Student: How does an antibody grip a surface of strands and loops where hydrophobic side chains lie among charged and polar ones? That is the problem posed by the flagellar hook protein FlgE from Alphaproteobacteria.

The target sequence is: MSAVDGIYTAYLTGVAGQGMAMFVFKDGKISGADVAGLVFSGSYNITNKKLIGEVVYQMPAGSTSITGASFDQHSDNIVVPLELPEIIDPTETYRINTPIGPLNAKFVKNTGFGETDAN

The starting antibody Fv is: VH: QVQLVQSGAEVKKPGSSVKVSCKASGGNPRKNAISWVRQAPGQGLEYLGWIAVYYKGKKYNEKFKGRVTITADKSTSTAYMELSSLRSEDTAVYYCARTEQYSPDGDGPLDYWGQGTMVTVSS VL: DVVMTQSPLSLPVTLGQPASISCRSSQSLLEDDGTTDLYWFQQRPGQSPRRLIYKISNRDSGVPDRFSGSGSGTDFTLKISRVEAEDVGVYYCMQDQYLPTTFGQGTKLEIK

Computed backbone of the complex, before any changes:
Amino acid sequence: MSAVDGIYTAYLTGVAGQGMAMFVFKDGKISGADVAGLVFSGSYNITNKKLIGEVVYQMPAGSTSITGASFDQHSDNIVVPLELPEIIDPTETYRINTPIGPLNAKFVKNTGFGETDAN
Amino acid sequence: QVQLVQSGAEVKKPGSSVKVSCKASGGNPRKNAISWVRQAPGQGLEYLGWIAVYYKGKKYNEKFKGRVTITADKSTSTAYMELSSLRSEDTAVYYCARTEQYSPDGDGPLDYWGQGTMVTVSS
Amino acid sequence: DVVMTQSPLSLPVTLGQPASISCRSSQSLLEDDGTTDLYWFQQRPGQSPRRLIYKISNRDSGVPDRFSGSGSGTDFTLKISRVEAEDVGVYYCMQDQYLPTTFGQGTKLEIK
Repeated sequence: MSAVDGIYTAYLTGVAGQGMAMFVFKDGKISGADVAGLVFSGSYNITNKKLIGEVVYQMPAGSTSITGASFDQHSDNIVVPLELPEIIDPTETYRINTPIGPLNAKFVKNTGFGETDAN
Repeated sequence: QVQLVQSGAEVKKPGSSVKVSCKASGGNPRKNAISWVRQAPGQGLEYLGWIAVYYKGKKYNEKFKGRVTITADKSTSTAYMELSSLRSEDTAVYYCARTEQYSPDGDGPLDYWGQGTMVTVSS
Repeated sequence: DVVMTQSPLSLPVTLGQPASISCRSSQSLLEDDGTTDLYWFQQRPGQSPRRLIYKISNRDSGVPDRFSGSGSGTDFTLKISRVEAEDVGVYYCMQDQYLPTTFGQGTKLEIK
């Protein structure tokens, strides 16, 4: 069980708006969703004290991303590479470069797995 | 090495449409985005819009809303810009330029440019 | 739209002397992560534009080290330490921070 594993809230900002998603990092796999029903899946590894991975999702027809990109038709799988520190600082803003435009992200770890924080 | 090759010059009448193509070779097709920029004779540069070639997400400059349509064919790595209801002031060289998306060492937009396509609108 | 204002618009320079081109944005281009999407382009006579500098100060591959970029917030500068004959052309700044992408009006550099 990697120290990075847990449930995270991502606060996302792009040129066309803001978003919020929840991600689960567990056993090298990423799963997530937002309130608009976008579903995210992916994978990661810890290498040289970095989280290296990718997240995949699709944009519905008629939608506009917070990056400002509009989609006339349902998109193919959009693959977003991730490179983050192994220990994510919740006060830092991370630049996420996506194939449809860049985002700024902050991540808050809501919980880990298997053990609660000591009181 | 990335190369962008555009379609040839066009002479058009007012009120007609023009469609310019831009074929990208090299680079990662999933990372290539194509911007369209024009330059009237003796004038500066003006942004028209942008498309992610593989994923087909697109952005337009609102100034051209309703007149410009940007599309892409991911199988040929070709972007297209169509400008309708042409006026004499649309006479310009139309450039395509590439942005490499989501590269770890990505250095931002418009790093490679096509040769330009002259569009002349005259009665 | 973010207005990019260049100064001067015409820049006659003696060979071997320095040149400086100013670019001012109508609003701050500073991102939360400390990056700024401000770029410089060169257009030689009869050619397509060529990017020189990305993200304020990073020189593109093949760009001579006599070119440098600096600035922050709303004020940006392109400097050429020693002007050469091949540097003749029009220089544009560009912001890609806010939609739509906008260019400065250009600075024509010529040898006097």

Tutor: We can compare edits, making each design from the best so far, the parent. All structures and binding outcomes here are computational estimates, and none has been measured. Numbering runs sequentially along each chain, without an antibody scheme.

Student: What does light-chain L99S do in CDR-L3?

Tutor: Its predicted effect is neutral, and the parent stays. Leucine rests against target Val15, which the small, polar serine hardly reaches. Heavy-chain Lys59 loses its hydrogen bond to the target Thr67 backbone, while heavy-chain Trp50 gains contact with target Ala69, perhaps compensating.

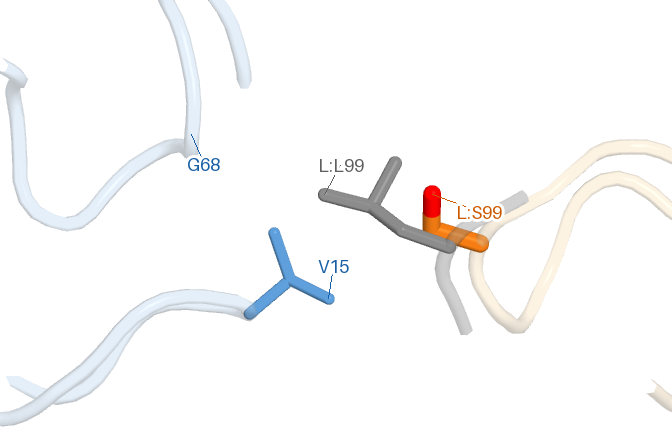
Light-chain L99S near target Val15 and Gly68, with the old side chain gray, the new one orange and target residues blue. Throughout, dashed lines are the polar contacts of just the one model drawn; some don't hold up in repeat predictions, and the text doesn't count them.

Student: And heavy-chain R30Y with light-chain Q97R?

Tutor: The pair is computed to be favorable and becomes the parent. Before and after, heavy-chain position 30 in CDR-H1 only grazes target Pro99, and light-chain position 97 in CDR-L3 only grazes target Val15. These contacts don't explain the gain, and neither edit can be credited alone.

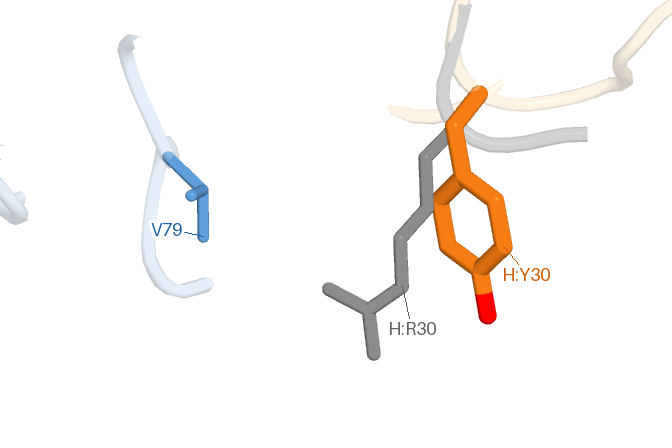
Heavy-chain R30Y with target Val79.

Student: How does light-chain L99S fare on this parent?

Tutor: Here the predicted effect is negative, so leucine stays. Serine again gives up the packing on target Val15, and heavy-chain Lys59 again loses its bond to target Thr67. This time no new contact appears.

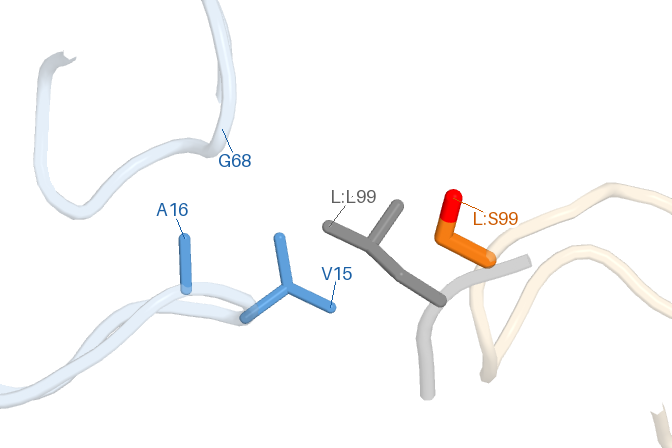
Light-chain L99S beside target Val15, Ala16 and Gly68.

Student: What about light-chain I56V?

Tutor: It is computed to be neutral and isn't kept. Neither side chain at this CDR-L2 position makes lasting contact with the target, so trimming one carbon probably matters little.

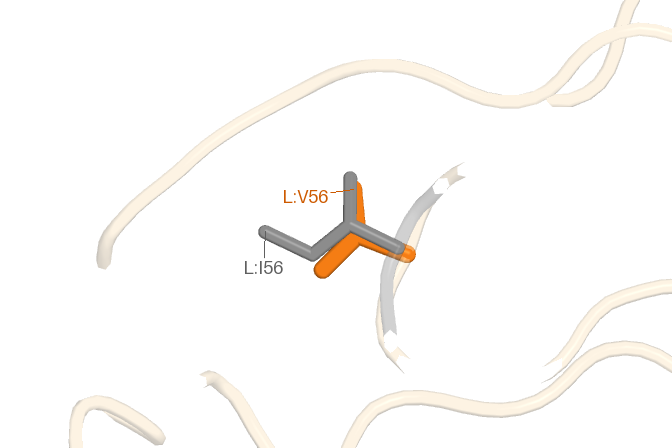
Light-chain I56V, with no target residue near enough to draw.

Student: Does light-chain D32V, in CDR-L1, change anything?

Tutor: The prediction is essentially unchanged, as is the parent. Valine packs against target Thr93 and Asn104, which aspartate only brushes. Among other shifts, light-chain Lys55 no longer sits near the like charge of target Arg95, but heavy-chain Tyr102 loses a hydrogen bond to the target Val79 backbone. Gains and losses may cancel.

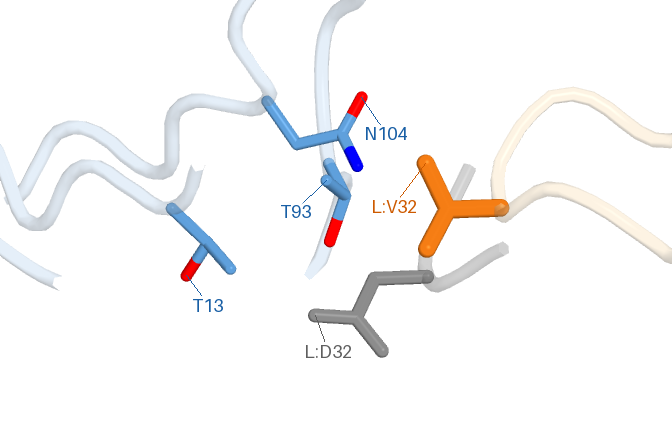
Light-chain D32V among target Thr13, Thr93 and Asn104.

Student: Suppose light-chain D32H comes with light-chain L99V.

Tutor: That design is computed to be unfavorable and is dropped. Histidine settles against target Thr93 and Asn104, and valine still meets target Val15, so the contacts offer no clear cause. The shorter valine may fit less well than leucine, but the pair doesn't isolate it.

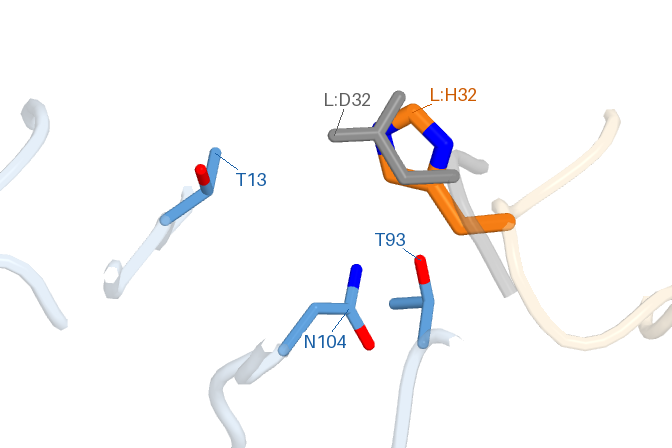
Light-chain D32H with target Thr13, Thr93 and Asn104.

Student: What happens with heavy-chain K58Y in CDR-H2?

Tutor: The predicted effect is positive, making this the parent. Lysine forms a salt bridge with target Asp72. Tyrosine hydrogen-bonds to that aspartate instead and lies against both it and target Ser70, while the backbone-to-backbone hydrogen bond with Ser70 persists. Heavy-chain Tyr54 also gains contact with target Asp76. A broad ring with a polar tip seems to suit this spot better than a flexible, charged chain.

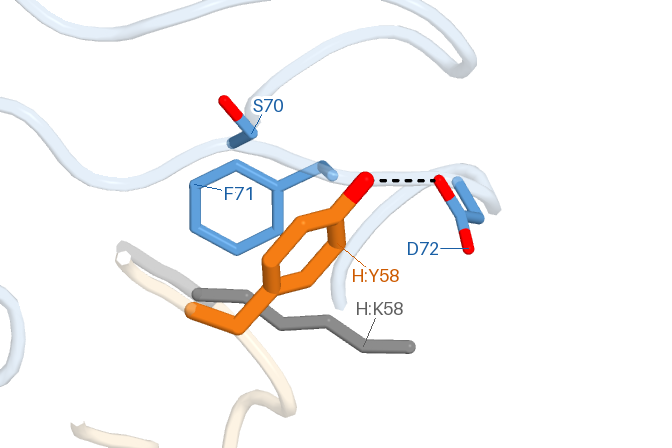
Heavy-chain K58Y alongside target Ser70, Phe71 and Asp72.

Student: With that tyrosine in place, what does light-chain L99S do?

Tutor: It is computed to be unfavorable, and the parent stands. Contact with target Val15 fades again. Heavy-chain Trp50 picks up target Ala69, as it does in the neutral case, so that contact is apparently no reliable substitute for leucine's hydrophobic packing.

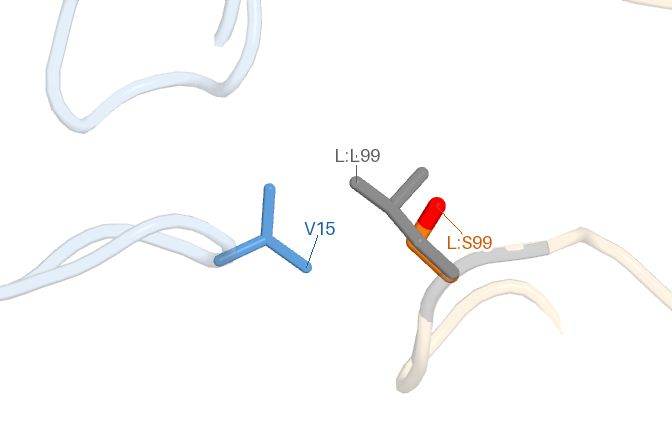
Light-chain L99S next to target Val15.

Student: And heavy-chain Y58S?

Tutor: The predicted effect is strongly negative, so tyrosine stays. Serine preserves the backbone bond to target Ser70 but loses the packing on Ser70 and Asp72 and the hydrogen bond to Asp72. A hydroxyl without the ring's reach and surface appears insufficient.

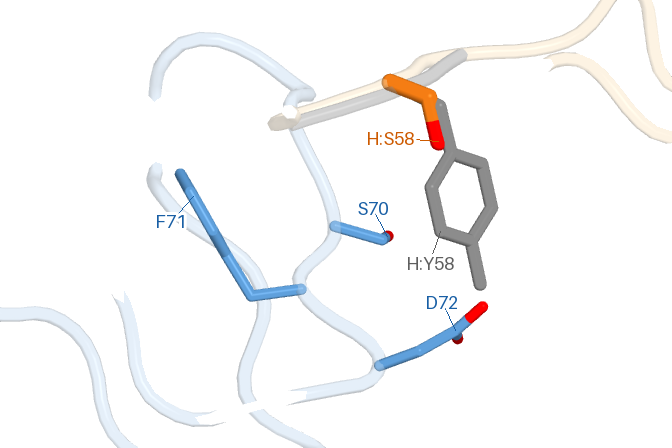
Heavy-chain Y58S by target Ser70, Phe71 and Asp72.

Student: How about heavy-chain Y58M together with heavy-chain Y102L?

Tutor: Together they are computed to be neutral, and neither is kept. Methionine retains the backbone bond to target Ser70 and leans on Asp72. In CDR-H3, leucine covers target Pro81, Asn97, Thr98 and Pro99, just as tyrosine does. Packing may thus matter more than the hydroxyl at heavy-chain position 58, though one edit could mask the other.

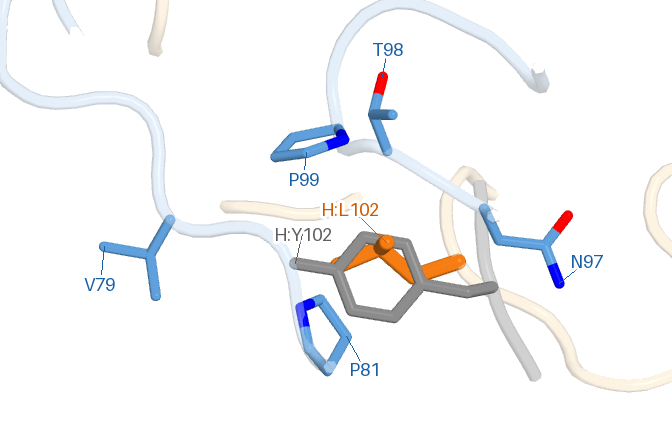
Heavy-chain Y102L with target Val79, Pro81 and Asn97 through Pro99.

Student: What follows from light-chain E31Y plus light-chain L99V?

Tutor: A negative predicted effect, so both are discarded. The CDR-L1 glutamate makes a salt bridge with target Arg95 and a hydrogen bond with Asn104, whereas tyrosine simply rests on Asn104. Light-chain Asp33 also loses contact with that arginine, while valine still touches target Val15. The lost polar contacts may be costly, but L99V appears in both this and an earlier unfavorable pair.

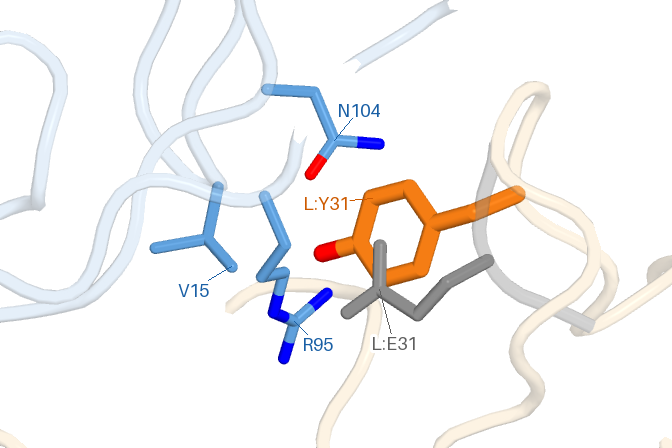
Light-chain E31Y near target Val15, Arg95 and Asn104.

Student: And light-chain E31F alone?

Tutor: Its predicted effect is neutral, leaving the parent in place. Glutamate's salt bridge and hydrogen bond disappear, but phenylalanine lies against target Thr13, Gly14 and Asn104, and light-chain Asp32 gains hydrogen bonds to target Thr13 and Asn104. The salt bridge therefore looks replaceable when other contacts fill in.

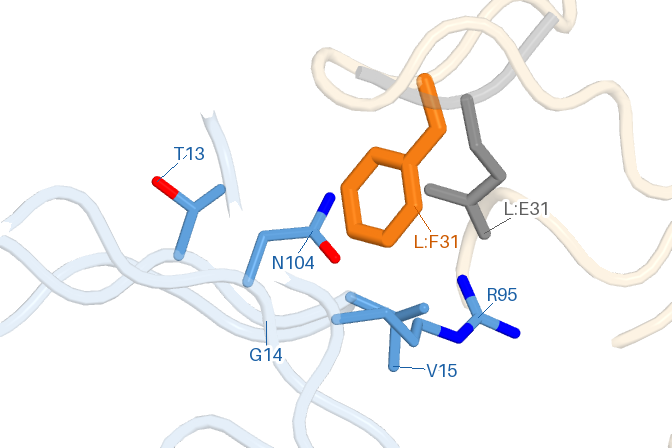
Light-chain E31F with target Thr13 through Val15, Arg95 and Asn104.

Student: What do heavy-chain A52I and heavy-chain Y102D do together?

Tutor: They are computed to make little difference and aren't carried forward. Isoleucine in CDR-H2 packs against target Ile100, which alanine scarcely reaches, while heavy-chain Trp50 shifts from Ile100 to target Gly68 and Ala69. Aspartate keeps tyrosine's contacts with target Asn97 and Thr98 but loses Pro81 and Pro99. It may be an even trade.

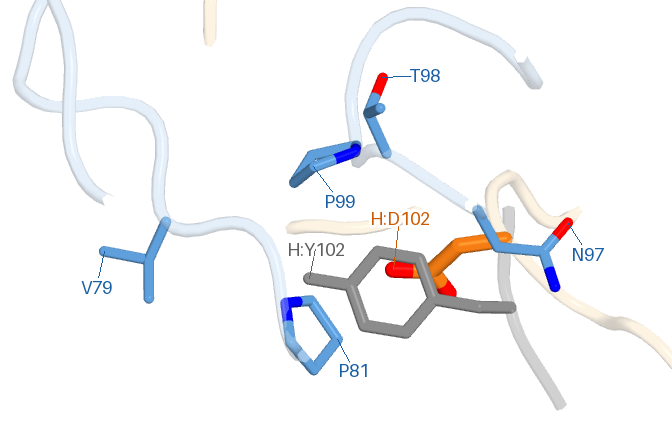
Heavy-chain Y102D beside target Val79, Pro81 and Asn97 through Pro99.

Student: Consider heavy-chain G57D with heavy-chain Q101M.

Tutor: This design is computed to be highly unfavorable and is set aside. In the parent, the CDR-H2 glycine skims target Ala69, Ser70 and Phe71, and the CDR-H3 glutamine sits against target Pro99. The variant cannot be placed reliably on the target, so its contacts are unknown. Aspartate might crowd the target strand or strain its own loop, but methionine could also be responsible.

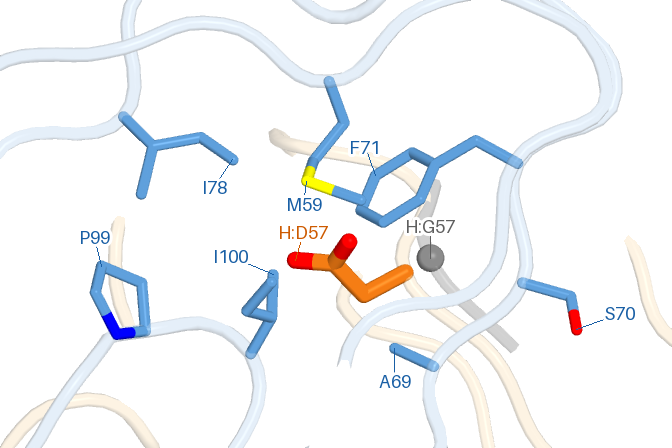
Heavy-chain G57D, laid onto the parent's pose, near target Met59, Ala69 through Phe71, Ile78, Pro99 and Ile100.

Student: What about heavy-chain Y102G?

Tutor: The edit is computed to be favorable and joins the parent. Tyrosine's packing on target Pro81 and Asn97 through Pro99 gives way to a backbone-to-backbone hydrogen bond with Thr98. Heavy-chain Ser103 gains a backbone hydrogen bond to target Asn97, heavy-chain Pro104 takes over target Pro81, and heavy-chain Tyr55 reaches target Ile100. With no side chain, glycine plausibly lets CDR-H3 lie closer than tyrosine, leucine or aspartate allows.

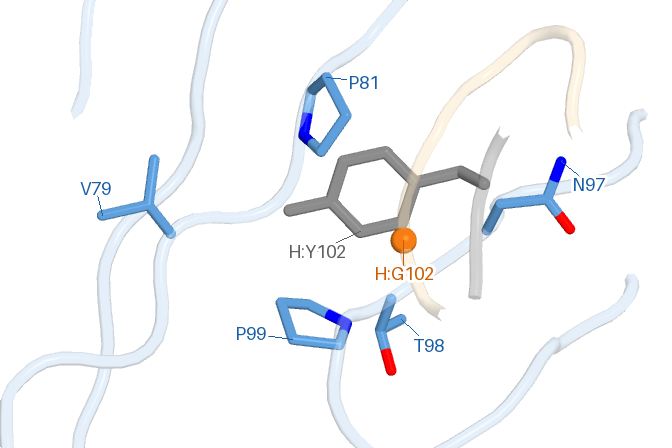
Heavy-chain Y102G with target Val79, Pro81 and Asn97 through Pro99.

Student: And heavy-chain G102R combined with light-chain L99F?

Tutor: Their predicted effect is strongly negative, and the parent is retained. Arginine touches target Pro81 and Pro99, but the loop loses its backbone bonds to target Thr98 and Asn97, and heavy-chain Pro104 leaves Pro81. Phenylalanine, despite its size, hardly meets target Val15. Either edit, or both, could account for the drop.

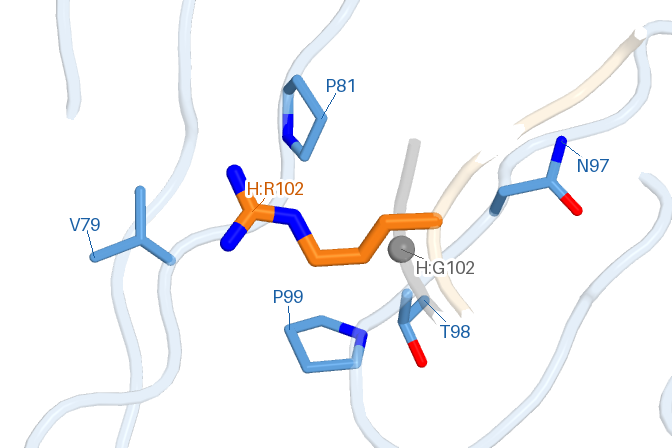
Heavy-chain G102R near target Val79, Pro81 and Asn97 through Pro99.

Student: Which design is best overall?

Tutor: The one carrying heavy-chain R30Y, K58Y and Y102G with light-chain Q97R. It is computed to be far more favorable than the start, and its interface is predicted with confidence.

Its sequence is: VH: QVQLVQSGAEVKKPGSSVKVSCKASGGNPYKNAISWVRQAPGQGLEYLGWIAVYYKGYKYNEKFKGRVTITADKSTSTAYMELSSLRSEDTAVYYCARTEQGSPDGDGPLDYWGQGTMVTVSS VL: DVVMTQSPLSLPVTLGQPASISCRSSQSLLEDDGTTDLYWFQQRPGQSPRRLIYKISNRDSGVPDRFSGSGSGTDFTLKISRVEAEDVGVYYCMQDRYLPTTFGQGTKLEIK

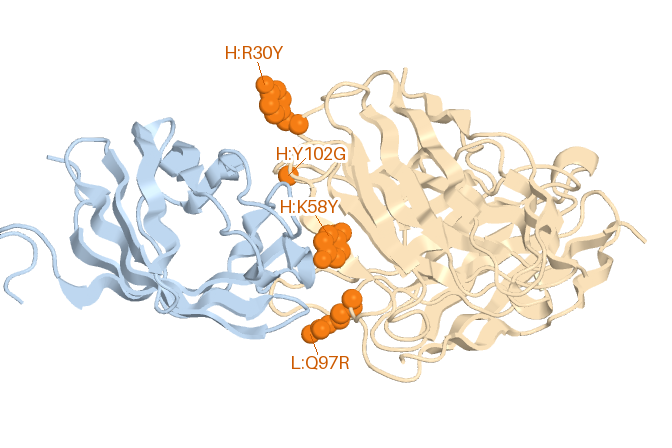
The whole final complex, with the target pale blue, the binder pale orange and side chains that differ from the start as orange spheres.

Student: So what does this target want from a binder?

Tutor: In the heavy chain, the predictions favor backbone pairing with target Ser70 and Thr98, supported by very different residues. Position 58 does best with tyrosine, which covers target Ser70 and Asp72, though methionine may serve. Position 102 does best with glycine, which seems to let its neighbors engage target Asn97 and Pro81. Around them, heavy-chain Trp50 and Tyr55 cover target Ile100, and heavy-chain Lys74 pairs with target Asp76, although no edit tests those three.

In the light chain, the predictions favor Leu99 against target Val15. Light-chain Glu31 and Asp37 complement the charge of target Arg95, though phenylalanine is tolerated in place of the glutamate.

They argue against serine at heavy-chain position 58 or light-chain position 99. With less certainty, because the edits come in pairs, they also discourage changing heavy-chain Gly57 and Gln101, putting arginine at heavy-chain position 102, and replacing light-chain Leu99 with valine or phenylalanine.